# Fitting a nanobody to bacterial 3-dehydroquinate dehydratase

The site on this bacterial 3-dehydroquinate dehydratase mixes greasy helix surfaces with acidic side chains and loop backbone. A binder must cover the nonpolar parts without stranding polar groups away from water. All structures and outcomes here are computational: a predicted interface score, not an assay, decides each comparison.

Target sequence: MKKILVLNGPNLNKLGLREPEVYGSATLHDLEMMLANALPDLKFEFVQSNHEGTLIDALQQAEQNGFDGIIANFGGFSHTSVAILDALKLVSLPKVEVHFSNIHAREEFRERSLTAREMDGVIAGFGADSYLLGVLAVQSLLEKRAGKE

Starting nanobody: QVQLVESGGGSVQAGGSLRLSCAASGRTSSIYTMAWFRQAPGKERENVAVIWLLFDITYYAESVKGRFTISRDNAKNTVYLQMNSLKPEDTAVYYCAARPRRDGFPLYPEAYDYWGQGTQVTVSS

Folding the sequences together gives this model.
């Protein structure tokens, strides 16, 4: 059974408290439950933090903790954090960055996700489904690596 | 645009089965997700099941998991809801919904642009 680490950066724990007419009423917990129940053959661990160091520690320890792949929404850190970028360089696991897009409308028109440079790919603009699609992308990368053996 | 037509509703006794169908027409190639929702009298419309069409990934509300199955036939542009082991609390109007947009949360009605008129399911004890 493959084990997927899902990282969420700053403020994503407050997703459901935003204006429902613009962002919907979905919480981070709702998203986690959707992923786990839609993909029951995968094991998930979810980590959200407003702190760079917590996210960096999770990245550094992911392979040792038995994770097979990573999806991450670094929130605002995606545009600013050299520290997370450098941590991503240390990670050999498949890793895909995801964005909601409609919660961060400006990000759809901005090309500068700093962290994206070290990700295997980026999925943005599908709202909550970006996470589902991100996991599918990680699975595809895992299949490709297994086929090389 | 997309039109959705549900069929297959009716009355059954508890423990019985029904199969609902939702036929889609119009610009169906743009549809990303289809879902079934239900609404009992005096209650909010709630998600029953979701299917992401490109990957055949499915989701089920906890109250129906193991009893209901969502499936599709691409050749007919039709989505089905097989409902087994029906209970009186499953009594509701069942709605098929579809969304082409990428925003929103697919378990919530607000994410869906297209809706059928609904079909009544009644489960007597």
């Amino acid at each position: 059974m493959k084990k997927i680490l899902v990282l969420n950066g700053p403020n994503l724990n407050k997703l459901g408290l935003r204006e429902p007419e613009v962002y919907g009423s979905a919480t981070l917990h709702d998203l986690e439950m959707m992923l786990a129940n839609a993909l029951p053959d995968l094991k998930f661990e979810f980590v959200q933090s407003n702190h760079e160091g917590t996210l960096i520690d999770a990245l550094q320890q992911a392979e040792q903790n038995g994770f097979d792949g990573i999806i991450a929404n670094f929130g605002g850190f995606s545009h600013t954090s050299v520290a997370i970028l450098d941590a991503l360089k240390l990670v050999s696991l498949p890793k895909v960055e995801v964005h909601f897009s409609n919660i961060h409308a400006r990000e759809e028109f901005r090309e500068r996700s700093l962290t994206a440079r070290e990700m295997d790919g980026v999925i943005a603009g599908f709202g909550a489904d970006s996470y589902l699609l991100g996991v599918l992308a990680v699975q595809s990368l895992l299949e490709k690596r297994a086929g090389k053996e | 645009q997309v039109q959705l037509v549900e069929s297959g509703g009716g009355s059954v006794q508890a423990g019985g089965s029904l199969r609902l169908s939702c036929a889609a027409s119009g610009r169906t190639s743009s549809i990303y997700t289809m879902a079934w929702f239900r609404q009992a009298p005096g209650k909010e419309r709630e998600n029953v099941a979701v299917i992401w069409l490109l990957f055949d990934i499915t989701y089920y509300a906890e109250s129906v998991k193991g009893r209901f199955t969502i499936s599709r036939d691409n050749a007919k542009n039709t989505v089905y809801l097989q409902m087994n082991s029906l209970k009186p609390e499953d009594t509701a109007v069942y709605y098929c919904a579809a969304r082409p947009r990428r925003d929103g949360f697919p378990l919530y009605p607000e994410a869906y642009d297209y809706w059928g008129q609904g079909t009544q399911v009644t489960v007597s004890s």

Numbering is sequential along each chain, and residues belong to the nanobody unless marked as the target's.

## Y32D and L107Y

How does pairing Y32D in CDR1 with L107Y in CDR3 compare with the start? It is inferior by the score, so neither edit is kept. Y107 hydrogen-bonds to target D30 and packs against target M34, which leucine only grazed. However, D32 replaces a ring resting on target D129 with a like charge. Repulsion may outweigh the new contacts, though the edits are not separated.

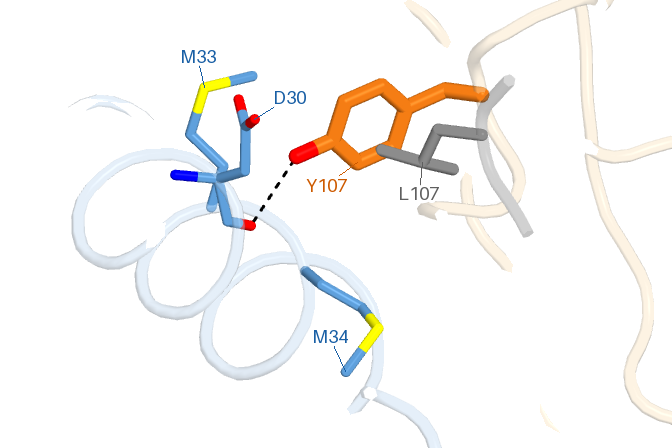
L107Y near target D30, M33 and M34, with the old side chain gray, the new one orange and target residues blue. The close-ups each come from a single predicted structure, whose polar contacts are dashed; a bond that most other predictions lack is treated as absent in the text.

## Y108F

What does removing this CDR3 hydroxyl do? Predicted binding is improved, and Y108F enters the current lead. The hydrogen bond to target D30 gives way to packing across target S25, A26 and D30. G104 also gains a backbone hydrogen bond with target A128, and E110 meets target G24, suggesting a better-seated loop.

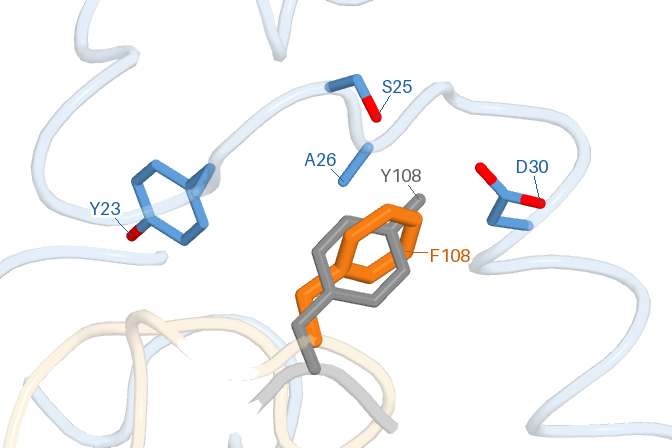
Y108F near target Y23, S25, A26 and D30.

## D56G and F108Y

What if D56G in CDR2 accompanies F108Y? The pair is predicted to be deleterious and is dropped. Position 56 has no lasting contact either way. Y108 regains its bond to target D30, but the new G104 and E110 contacts vanish. This mirrors the previous trial, so tyrosine probably explains the loss.

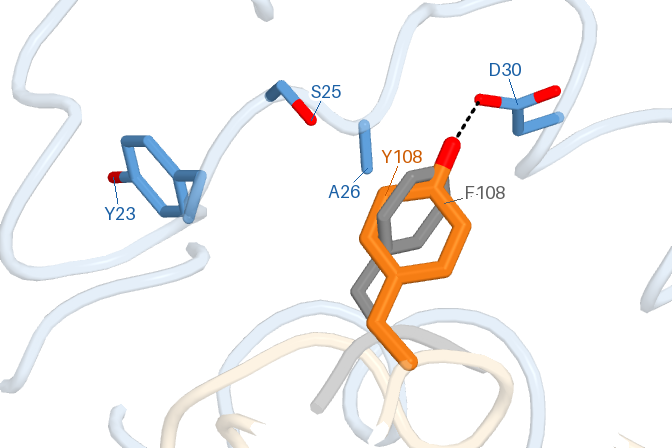
F108Y near target Y23, S25, A26 and D30.

## F105R

Can arginine replace this CDR3 phenylalanine? The result is a large predicted loss. F105 nestles among target A26, D30, L31, M34 and A128, and burying a charge in such mostly nonpolar surroundings is probably costly. The arginine variant cannot be placed reliably, so its contacts are unknown.

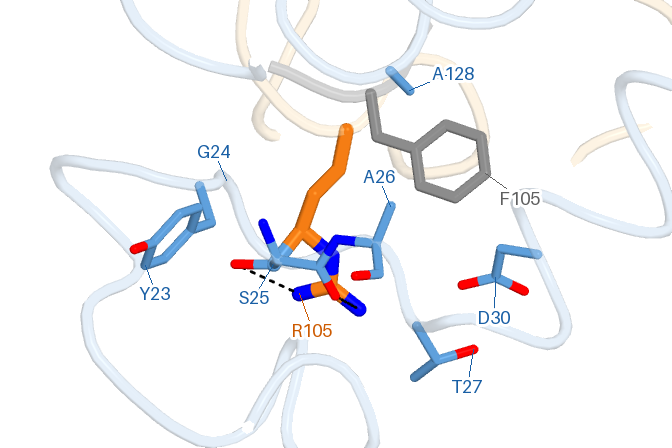
F105R near target Y23, G24, S25, A26, T27, D30 and A128.

## G104P

How does proline fare at this CDR3 position? Predicted binding is sharply reduced. The backbone hydrogen bond with target A128 disappears, and P104 merely brushes target V22 and Y23. Proline lacks an amide hydrogen and restricts the backbone, which may also explain why F108 and E110 lose contacts.

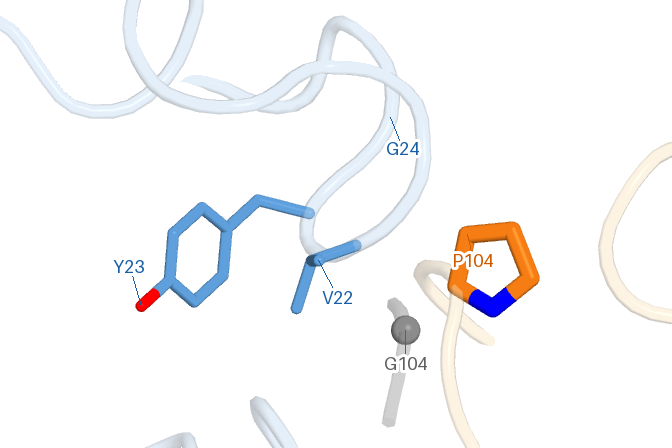
G104P near target V22, Y23 and G24.

## L107V

What follows from shortening L107? The variant is far inferior by the score. In the current lead, leucine packs against target M34, whereas valine makes no persistent contact. F108 also leaves target S25, and E110 leaves target G24, so the shorter, branched side chain may unsettle the loop.

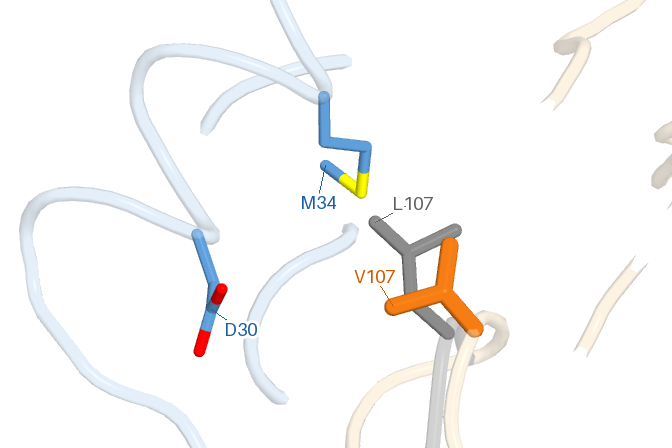
L107V near target D30 and M34.

## F105H

Can histidine stand in for F105? It is predicted to be deleterious, and phenylalanine stays. H105 retains most of the packing but loses target L31, while E110 loses target G24. A smaller, more polar ring seems to suit this hydrophobic patch less well.

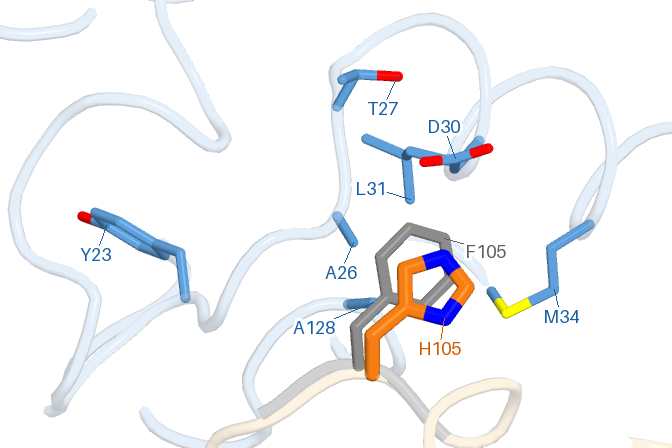
F105H near target Y23, A26, T27, D30, L31, M34 and A128.

## D103E

What does lengthening this CDR3 acid do? It brings a predicted gain and joins the current lead. Aspartate only skims target V22, Y23 and G125 through G127. Glutamate hydrogen-bonds to target S101 and packs against it and target G127. That reach apparently outweighs approaching the like charge of target E19.

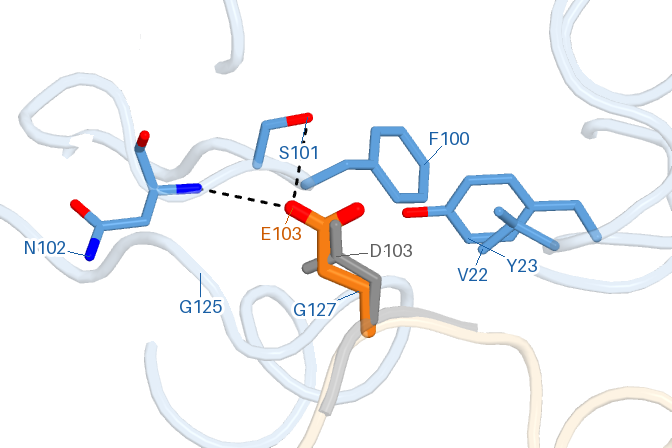
D103E near target V22, Y23, F100, S101, N102, G125 and G127.

## Y32W

How does a larger ring fare at position 32? Y32W is superior by the score and is carried forward. Tyrosine simply rested on target D129, while tryptophan hydrogen-bonds to it and packs against target L133. The indole offers both an NH donor and a broad nonpolar face, plausibly suiting an acid beside a leucine.

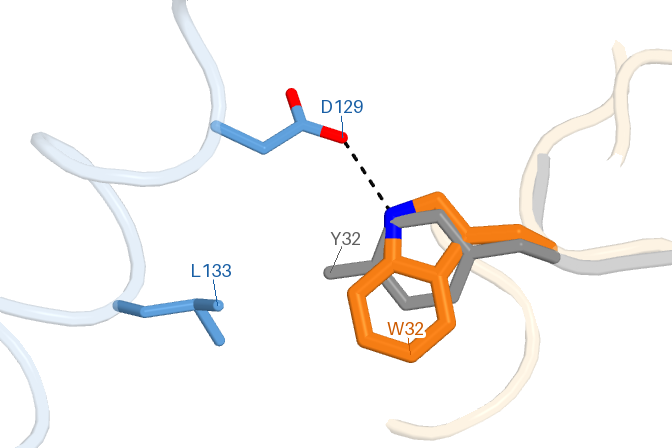
Y32W near target D129 and L133.

## A111F

What happens when this CDR3 alanine becomes phenylalanine? Predicted binding is essentially unchanged, so alanine stays. The ring reaches target Y23 and G24, where alanine had no stable contact. Meanwhile, W32 trades target L133 for target F126, and R102 replaces R101 against that same phenylalanine. The gains and losses may cancel.

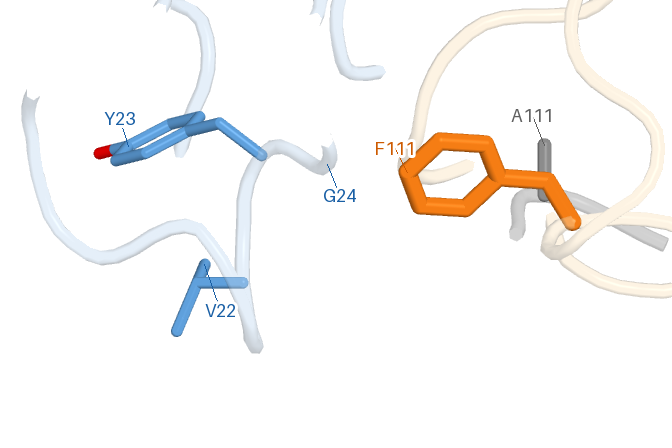
A111F near target V22, Y23 and G24.

## F105V

Is valine enough at position 105? It is predicted to be strongly deleterious. In the current lead, F105 touches target L15, Y23, A26, D30, L31, M34 and A128, and valine keeps only the alanines. Being nonpolar appears insufficient without the bulk to fill the space.

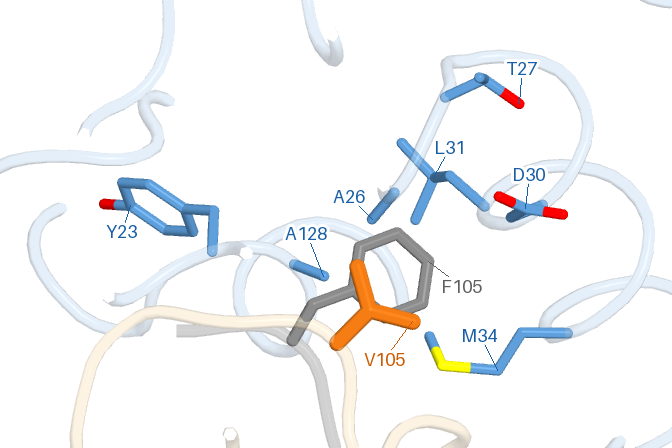
F105V near target Y23, A26, T27, D30, L31, M34 and A128.

## P100V and E103D

What do these CDR3 edits do together? Predicted binding is improved, and both enter the current lead. Neither residue at 100 holds a target contact. Returning to aspartate gives up packing on target S101 and a hydrogen bond to the backbone of target N102, but withdraws the charge from target E19. W32 and R102 take over from R101 against target F126.

Since glutamate was favored earlier, the preference at 103 may depend on context, or valine may reshape the loop. This trial cannot assign the credit.

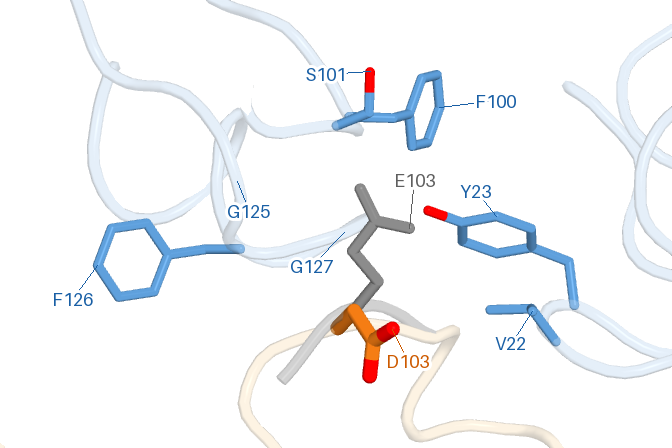
E103D near target V22, Y23, F100, S101, G125, F126 and G127.

## R99K

What changes with lysine at this CDR3 position? The edit is predicted to be neutral, and arginine remains. Both form a salt bridge with target D129, which P106 now also touches. Positive charge seems to matter more than the group carrying it.

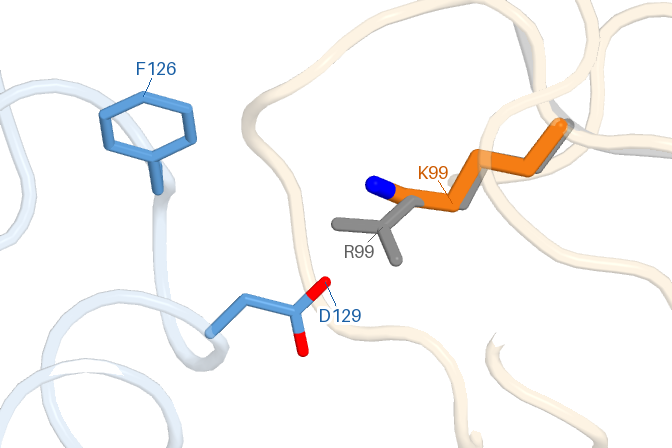
R99K near target F126 and D129.

## T58R

How does arginine fare at this CDR2 position? The score barely moves, so the edit is not adopted. Threonine and arginine both just graze target N37 and A38, although I57 gains packing on target L132. The side chain probably faces mostly solvent.

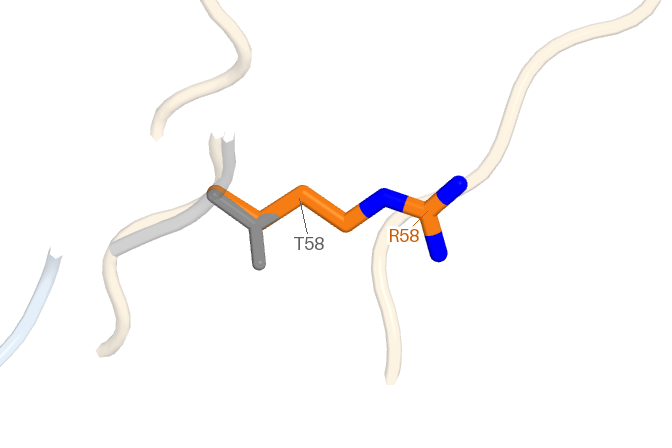
T58R, with no target residue close enough to be drawn.

## Y59S and P106V

What comes of Y59S in CDR2 with P106V in CDR3? Together they cause a large predicted loss and are discarded. Y59 lies across target M34 and N37, whereas serine touches only target A38. V106 still meets target M34 but lacks proline's rigidity. Lost aromatic packing, altered loop shape or both could be responsible.

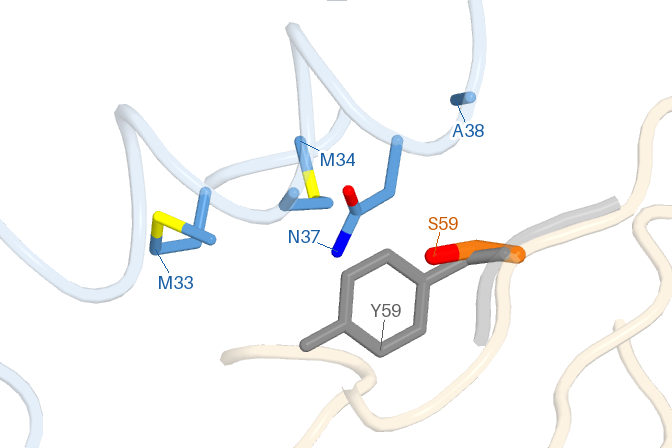
Y59S near target M33, M34, N37 and A38.

## W52L

Can leucine replace this CDR2 tryptophan? Predicted binding is greatly reduced, and W52 stays. It packs against target M34, A38, D129 and L132 and hydrogen-bonds to target D129. Leucine, smaller and without a side-chain donor, scarcely reaches target D129 and L132. New contacts from I57, R102 and D103 apparently cannot compensate.

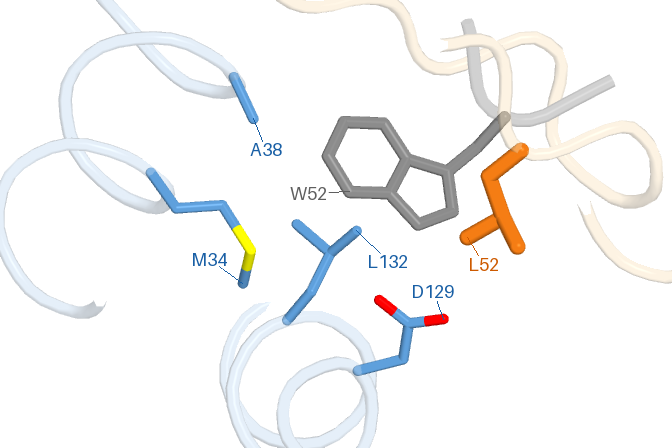
W52L near target M34, A38, D129 and L132.

## The resulting design

The best design carries Y32W, P100V and Y108F, with position 103 back at aspartate. It is far superior to the start by the score, and its interface is predicted with confidence.

Final nanobody: QVQLVESGGGSVQAGGSLRLSCAASGRTSSIWTMAWFRQAPGKERENVAVIWLLFDITYYAESVKGRFTISRDNAKNTVYLQMNSLKPEDTAVYYCAARVRRDGFPLFPEAYDYWGQGTQVTVSS

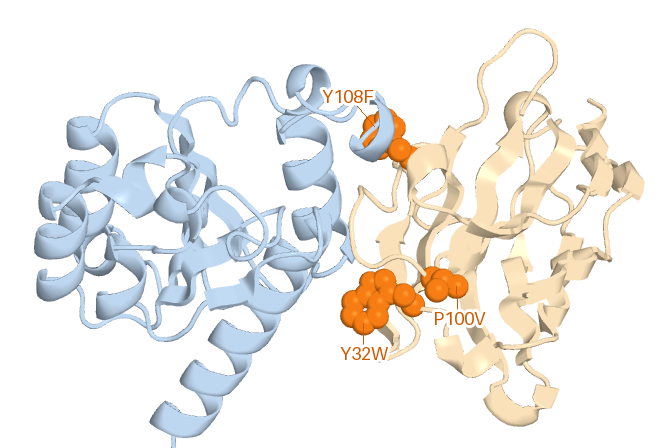
The final complex, with the target pale blue, the binder pale orange and side chains differing from the start as orange spheres.

## What this target wants

The predictions favor large nonpolar side chains around target M34: phenylalanine at 105, tryptophan at 52 and leucine at 107. Y59 and P106 also pack there, though they are only changed together. Around target D129, they favor hydrogen-bonding tryptophans at 32 and 52, with arginine or lysine at 99. Glycine at 104 and phenylalanine at 108 appear to seat CDR3 against target A128 and target S25 through D30.

In the modelled interface, F55 and I57 cover target L136, and framework E62 and K65 hydrogen-bond to target N37, but none is varied. Positions 58 and 111 tolerate the larger residues tried, without predicted benefit.

The predictions disfavor shrinking 52, 105 or 107, charge or polarity at 105, proline at 104, a hydroxyl at 108 and, less certainly, an acid beside target D129.